# Replacements in a nanobody directed at a Streptomyces CSD domain-containing protein

The target was a cold-shock domain (CSD)-containing protein from Streptomyces, possibly represented here by a single domain. The site lay mostly on β-strands, where exposed hydrophobic side chains were bordered by polar residues and loops. The binder was a nanobody (VHH).

Target sequence: MRNSLRAGRVILFDAAKGVGFISPYGGDEDVPFQAQAIQFVDVLAEGQSVIYAIERADAGVRAVEVRPA

Starting nanobody sequence: QVQLQESGGGLVQPGSSLRLSCAASGFTFSDYSMHWVRQAPGKGPEWVSSINDKGTTANYATSVKGRFSISRDNPSKTLYLQMNSLRPEDSAVYYCARIDGDPDTPWSLIKYYRGQGTQVTVSS

Structure prediction before any mutation:
């Protein structure tokens, strides 16, 4: 189940391994994302502001549809 | 077990320099990109700098570019952050970090490690 769009900042991203973390604005827990979730650009920069959606499943949450803000 | 230990912080005046260190153990340090993140009280965490596994490519946040320099010494398993021309807005706890995971890792197992942090306070 996807939620409405959120905003945050990429605080960690390993482009070679295709994994990273977003710190949500507003102070919620950091959210993992994989490079497959990135939209509109080939790579994101660490420190970049992003818009994203949360995908919830039994295994927890991840960021999807991640794009530059 | 992965361990990261930051040191070298302190109380300094604006315009001063500090060199932070991060001692790594419990993993093959030379296989991982490394990162510095900082967090001031009441604020969200902020990425500062990253360096690739070989130490040949480094990236910096716009707010620190030209003032900070990241480096690593793989034989001694140590990451460094040289901070020059320090400003009051650089005051924060500084953490070194390592990401764990790849595209094949179940996303619920993707995580990162950081140490306990080292406090940097810049005030006149």
């Amino acid at each position: 189940m996807r939620n409405s769009l959120r905003a945050g900042r990429v605080i960690l991203f390993d482009a070679a391994k295709g994994v990273g973390f977003i710190s949500p604005y507003g102070g919620d827990e950091d959210v993992p994302f994989q490079a497959q979730a990135i939209q509109f650009v080939d790579v994101l920069a660490e420190g970049q502001s992003v818009i994203y959606a949360i995908e919830r499943a039994d295994a927890g949450v991840r960021a999807v549809e991640v794009r530059p803000a | 077990q992965v361990q990261l230990q930051e040191s070298g912080g302190g109380l300094v005046q604006p315009g001063s320099s500090l060199r932070l260190s991060c001692a790594a153990s419990g993993f093959t340090f030379s296989d991982y990109s490394m990162h510095w993140v900082r967090q001031a009280p009441g604020k969200g965490p902020e990425w500062v700098s990253s360096i690739n596994d070989k130490g040949t490519t480094a990236n910096y946040a716009t707010s620190v570019k030209g003032r900070f320099s990241i480096s690593r010494d793989n034989p001694s398993k140590t990451l460094y952050l040289q901070m020059n021309s320090l400003r009051p807005e650089d005051s924060a706890v500084y953490y070194c970090a390592r990401i764990d995971g790849d595209p094949d890792t179940p996303w619920s197992l993707i995580k990162y490690y950081r140490g306990q942090g080292t406090q940097v306070t810049v005030s006149s």

All structures and effects on binding were computed rather than measured. Numbering is sequential along each chain and follows no antibody scheme.

In the starting complex, nanobody CDR3 residues I99, I110 and Y112 covered a hydrophobic patch formed by target L12, V19 and F21, while nanobody W107 lay against the target segment from A57 to R62. Nanobody H35, W47 and S50 hydrogen-bonded to target E46, and Y112 to target D30. Each trial was compared with the parent sequence, the best design up to that point. All replacements were in the nanobody.

## Trial 1: H35I/S50Y/S108W

The H35I/S50Y/S108W variant was predicted to bind far worse and was discarded. H35 (CDR1) and S50 (CDR2) had hydrogen-bonded to target E46, and S108 (CDR3) had touched target A59. The variant could not be placed reliably. Isoleucine cannot donate a side-chain hydrogen bond and tyrosine is much bulkier than serine, so disruption around target E46 was plausible, although no replacement was isolated.

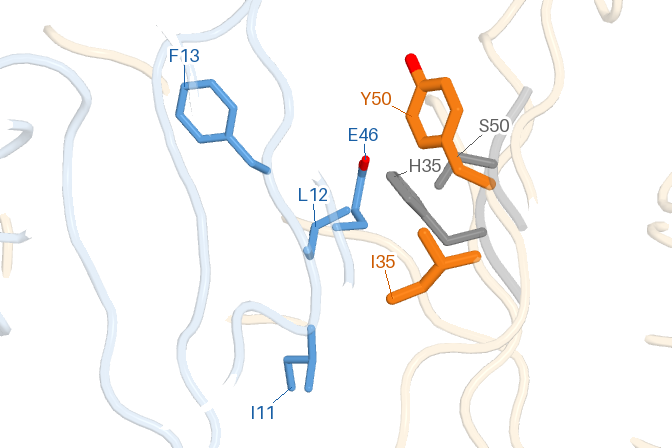
H35I and S50Y, with old side chains in gray, new ones in orange, and target I11, L12, F13 and E46 in blue. These views use one predicted model apiece and draw its polar contacts as dashes; the text goes by what most predictions agree on, which may be fewer bonds.

## Trial 2: D102N

D102N left predicted binding about the same and was not kept. The CDR3 aspartate had only grazed target K17, V19 and Q34. Asparagine removed the charge, and a backbone hydrogen bond to target Q34 appeared without evident benefit.

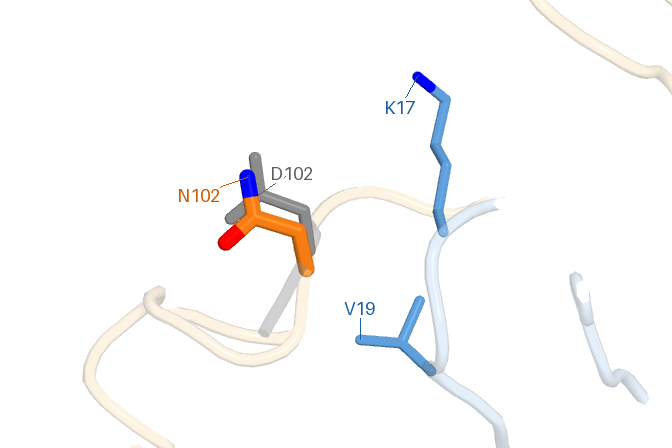
D102N beside target K17 and V19.

## Trial 3: G55N/I99L/Y112M

With G55N/I99L/Y112M, predicted affinity decreased, and the parent sequence stood. Position 55 (CDR2) made no lasting contact, while L99 stayed on the hydrophobic patch, exchanging target D14 for F21. M112 still met target L12 and F21 but lacked the hydrogen bond to target D30, one possible cause of the decline.

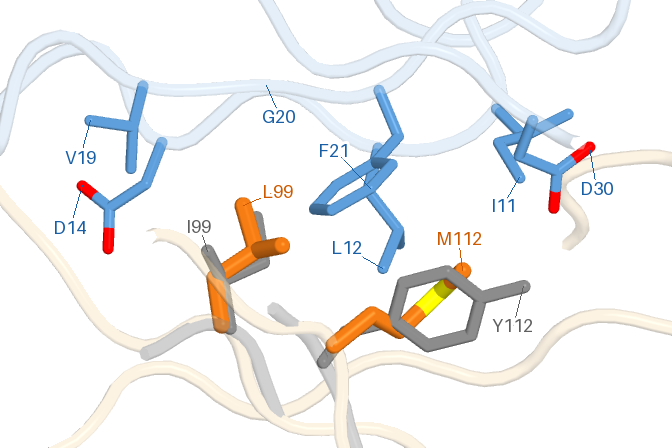
I99L and Y112M among target L12, D14, V19, F21 and D30.

## Trial 4: Y112Q

Y112Q alone was predicted to diminish binding greatly and was rejected. Tyrosine had combined packing against target L12 and F21 with a hydrogen bond to target D30. No dependable binding mode emerged with glutamine, suggesting that a polar group without the aromatic ring was insufficient.

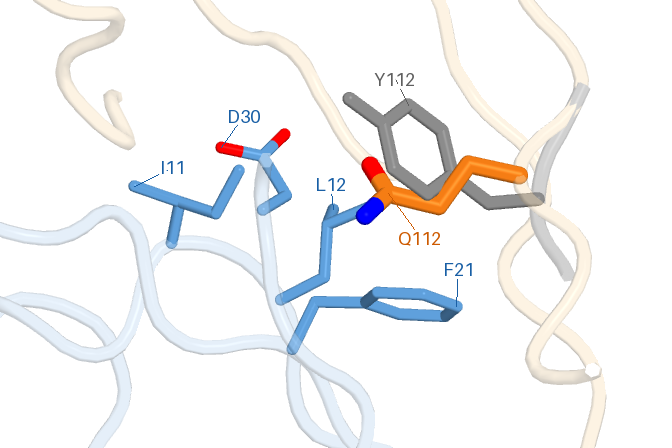
Y112Q overlaid on the parent pose, with target I11, L12, F21 and D30.

## Trial 5: W107T/K111I

Predicted binding was far weaker for W107T/K111I, which was dropped. W107 had spread across target A57 and A59 through R62, whereas K111 had scarcely reached target F21. The variant's placement was uncertain, but removal of the broad indole ring seemed the likelier cause.

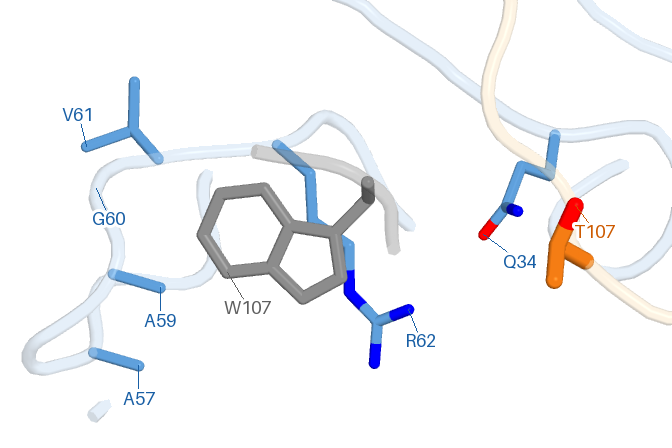
W107T overlaid on the parent pose, with target A57, A59, G60, V61 and R62.

## Trial 6: Y32K

Y32K had little effect on predicted affinity and was not adopted. The CDR1 tyrosine had made glancing contact with target K17, and lysine made no persistent contact, consistent with a peripheral position.

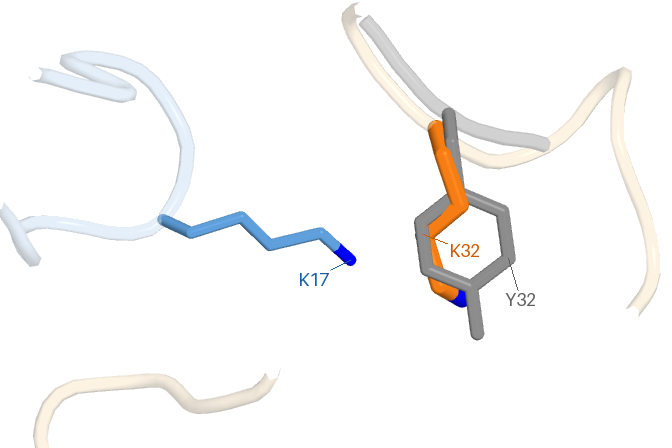
Y32K near target K17.

## Trial 7: T105P

The T105P variant was expected to bind about as well as the parent sequence, which was retained. Proline, which has no backbone NH, lost the backbone hydrogen bond to target Q34. Neighboring CDR3 contacts shifted, and a new main-chain hydrogen bond between nanobody W107 and target A59 may have compensated.

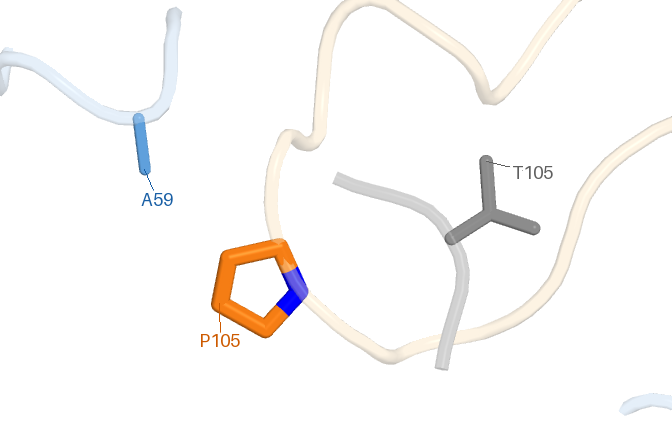
T105P near target A59, with the earlier nanobody overlaid on the new pose.

## Trial 8: G101F/T105I/Y112R

G101F/T105I/Y112R was expected to be a far weaker binder and was set aside. No reliable complex was obtained. The replacements added bulk at a glycine near target K17 and V19, altered a residue bonded to target Q34, and put a charge where tyrosine had covered target L12 and F21. Their effects could not be separated.

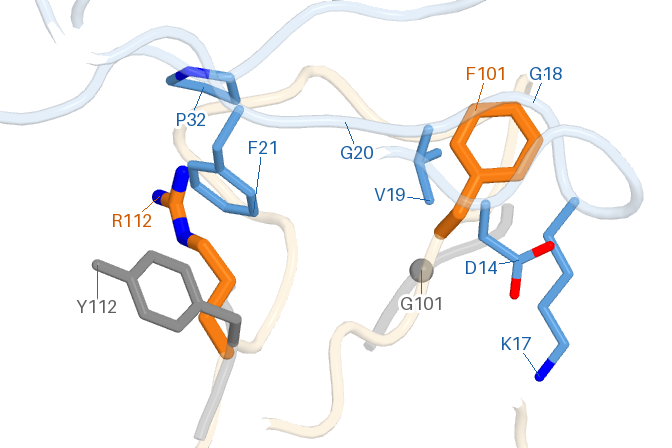
Y112R and G101F overlaid on the parent pose, with target D14, K17, V19, F21 and P32.

## Trial 9: K54D/S108F

K54D/S108F was predicted to bind better and became the parent sequence. Position 54 (CDR2) reversed its charge but had no stable target contact in either form. F108 rested on target A59, as serine had. A larger nonpolar surface or the altered charge might have helped, but the contacts did not explain the gain.

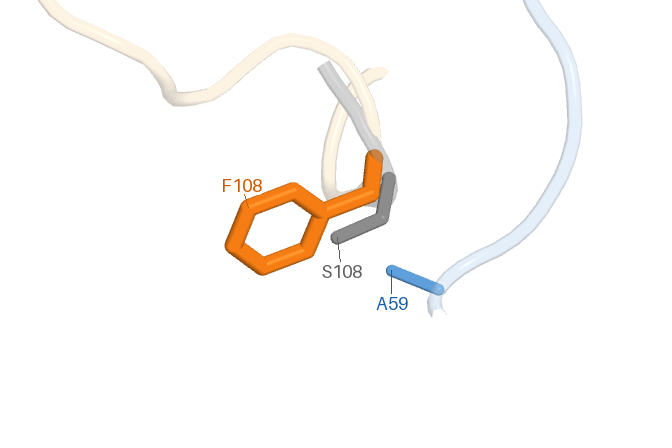
S108F beside target A59.

## Trial 10: I99L/F108S

Predicted binding was essentially unchanged by I99L/F108S, so neither replacement was carried forward. L99 kept isoleucine's contacts and added target D14 and F21, while S108 only brushed target A59. Unless opposing effects cancelled, the patch accepted either aliphatic residue at position 99, and phenylalanine at 108 was dispensable.

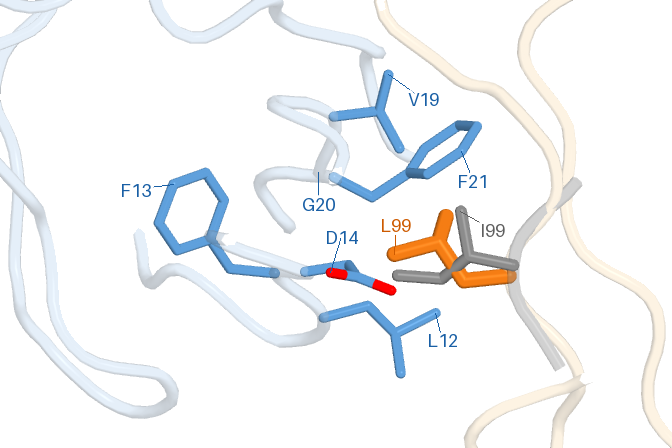
I99L among target L12, F13, D14, V19 and F21.

## Trial 11: Y112V

Y112V caused a large decrease in predicted affinity and was discarded. Valine still touched target L12 and F21 but could neither reach nor hydrogen-bond to target D30. Nanobody A97 also lost target L12, and nanobody I110 lost target P32. Hydrophobicity alone apparently could not substitute for tyrosine's length and hydroxyl.

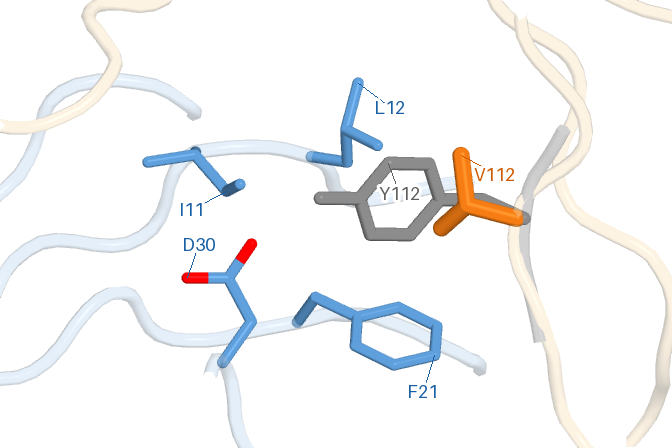
Y112V with target I11, L12, F21 and D30.

## Trial 12: T105L/F108Y/Y112L

The T105L/F108Y/Y112L combination was predicted to bind worse and was not kept. Y108 remained on target A59, but L105 lost the hydrogen bond to target Q34, and L112 the one to target D30. Bonds from nanobody H35 and W47 to target E46 also disappeared. Added packing by nanobody I99 and W107 seemingly did not offset these polar losses.

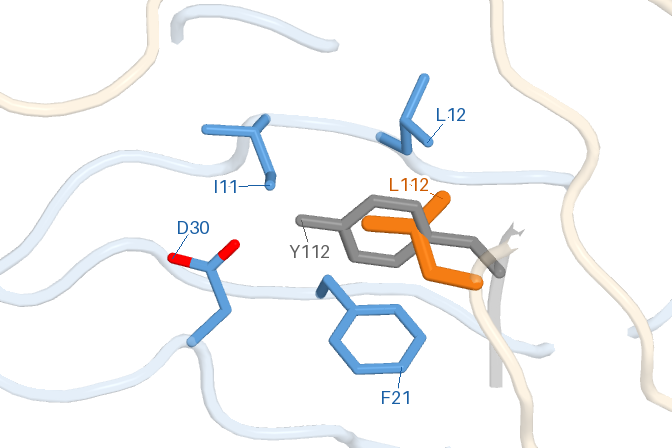
Y112L beside target I11, L12, F21 and D30.

## Trial 13: W107T

On its own, W107T gave weaker predicted binding, leaving the parent sequence in place. Threonine kept contact with target R62 and picked up P32, but left target A57, G60 and V61. It was probably too small to cover the surface that tryptophan had spanned.

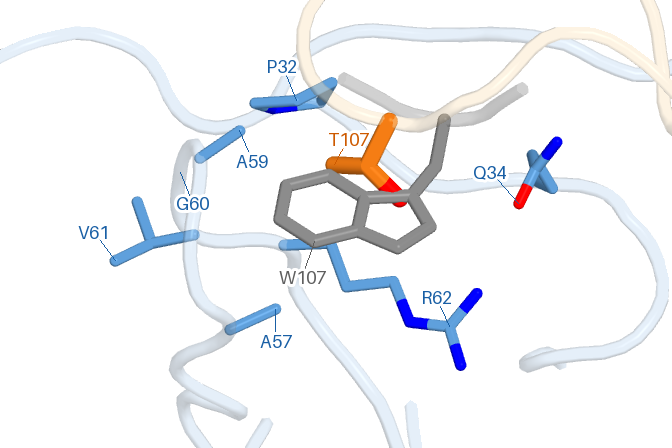
W107T with target P32, A57, G60, V61 and R62.

## Trial 14: T57S/P103A/F108S

Predicted affinity increased with T57S/P103A/F108S, and all three replacements entered the parent sequence. Nanobody position 57 formed no lasting contact, and position 108 stayed on target A59. Whereas P103 had simply leaned on target K17, A103 made a main-chain hydrogen bond with it, touched target G18, and bonded through its backbone to target Q34 and Q36. Nanobody D102 also engaged target K17 and Q34. Removing proline frees a backbone NH and may have let the loop settle, although P103A was not tested alone.

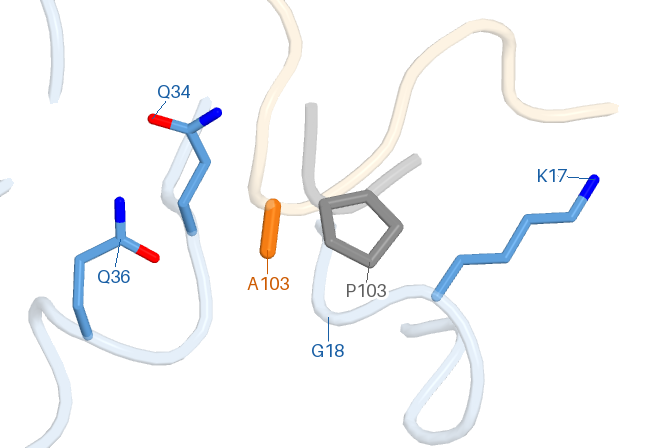
P103A among target K17, G18, Q34 and Q36.

## Trial 15: W107Q

The W107Q variant was expected to be a weaker binder and was rejected. Glutamine hydrogen-bonded to target R62 and the backbone of target G60, but gave up packing against target A57, G60 and V61. As with threonine, the result suggested that broad coverage mattered here, and new polar bonds did not replace it.

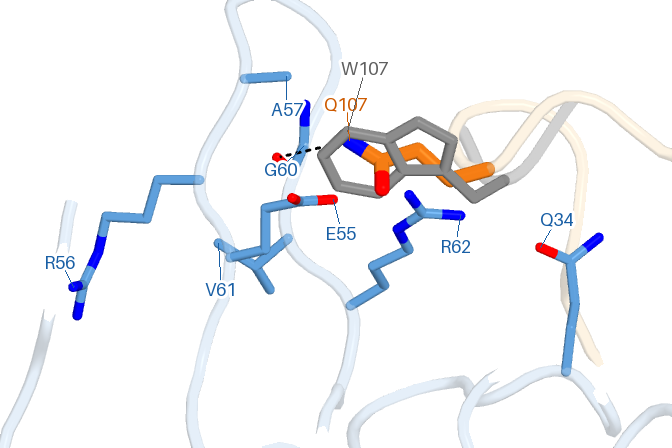
W107Q with target A57, G60, V61 and R62.

## Trial 16: K111W/Y112F

K111W/Y112F was predicted to diminish binding sharply and was dropped. Position 111 remained at the fringe of target F21. F112 kept an aromatic ring on target L12 and F21 but, lacking the hydroxyl, lost target D30. This pointed to the importance of that hydrogen bond, though a penalty from W111 could not be excluded.

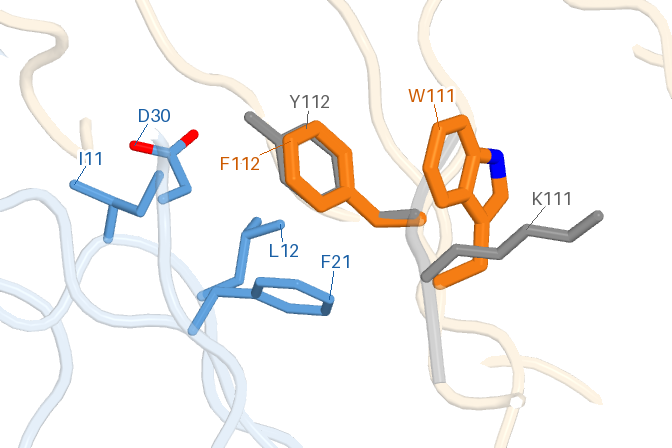
Y112F and K111W near target I11, L12, F21 and D30.

## Trial 17: G101L

With G101L, predicted binding was far weaker, and glycine was retained. Leucine made fuller contact with target K17 and V19, but nanobody D102 lost its contacts with target K17 and Q34, and nanobody A103 lost its main-chain bond to target K17. The added side chain probably disturbed a loop conformation that glycine allowed.

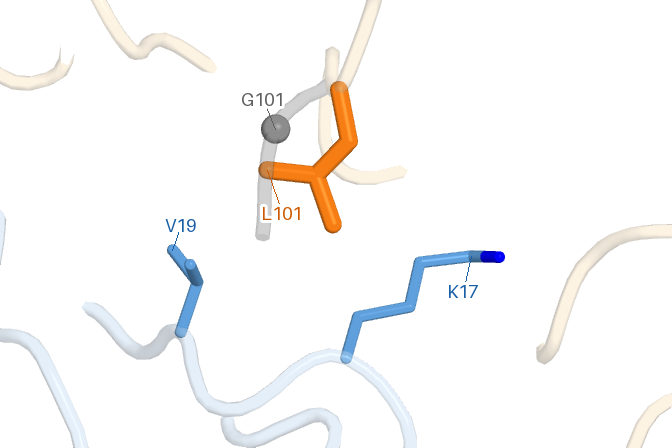
G101L beside target K17 and V19.

## Trial 18: S108T

S108T was predicted to boost binding and joined the parent sequence. Both residues lay against target A59, and no other contact changed. Threonine's extra methyl group may have improved the fit or stiffened the loop, but the contacts left the reason open.

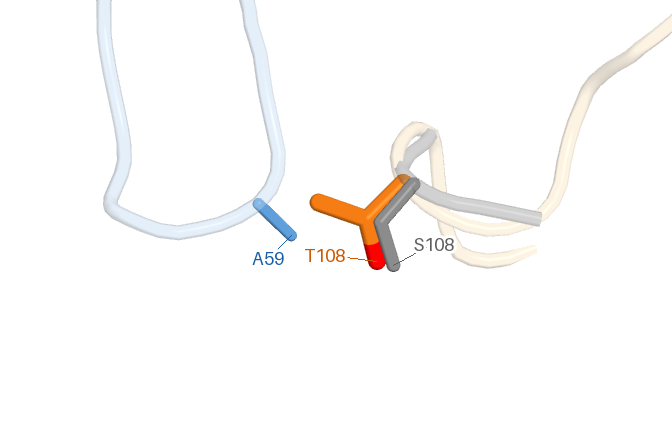
S108T next to target A59.

## Trial 19: A103G/Y112M

The A103G/Y112M variant was predicted to bind far worse and was not adopted. G103 kept backbone bonds to target K17 and Q34 but lost target G18 and Q36. M112 reached target L12, F21 and D30 without forming the hydrogen bond. Both that loss and a more flexible loop could have contributed.

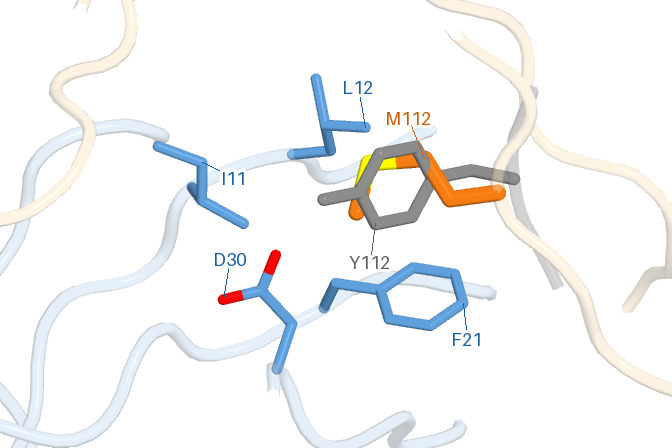
Y112M with target I11, L12, F21 and D30.

## Final design: K54D/T57S/P103A/S108T

The best design was the variant from trial 18, which differed from the start by K54D/T57S/P103A/S108T. It was predicted to bind far better than the starting nanobody, and its interface was modelled with confidence.

Final nanobody sequence: QVQLQESGGGLVQPGSSLRLSCAASGFTFSDYSMHWVRQAPGKGPEWVSSINDDGTSANYATSVKGRFSISRDNPSKTLYLQMNSLRPEDSAVYYCARIDGDADTPWTLIKYYRGQGTQVTVSS

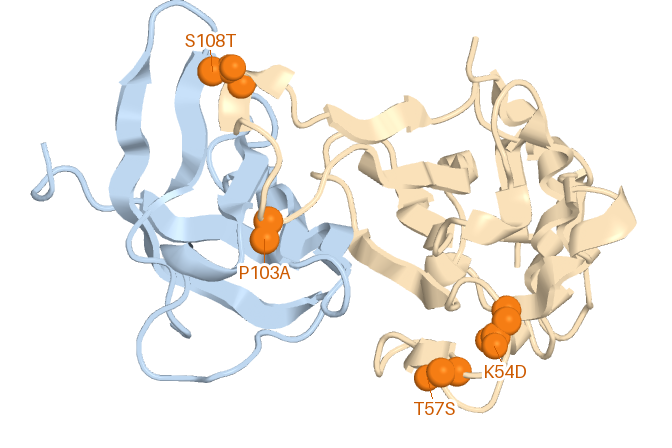
The final complex, with the target in pale blue, the nanobody in pale orange, and side chains that differ from the start as orange spheres.

## What the predictions favored at this site

The predictions favored a hydrophobic center ringed by hydrogen bonds. Nanobody Y112 served both roles, covering target L12 and F21 while bonding to target D30, and every variant that replaced it was predicted to bind worse. Aliphatic residues at nanobody positions 99 and 110 covered the rest of the patch, with leucine apparently tolerated at 99. Position 107 favored tryptophan's broad ring against target A57, G60, V61 and R62. Nanobody H35, W47 and S50 supplied hydrogen bonds to target E46, although their individual contributions were not established.

Elsewhere in CDR3, the favored design had glycine at 101, threonine at 108, and alanine at 103, whose backbone engaged target K17, Q34 and Q36. Nanobody positions 32, 102 and 105 each tolerated the lone replacement tested. The predictions argued against replacing tyrosine at 112, placing smaller polar residues at 107, adding bulk at 101 and, less certainly, disturbing the hydrogen bonds to target E46.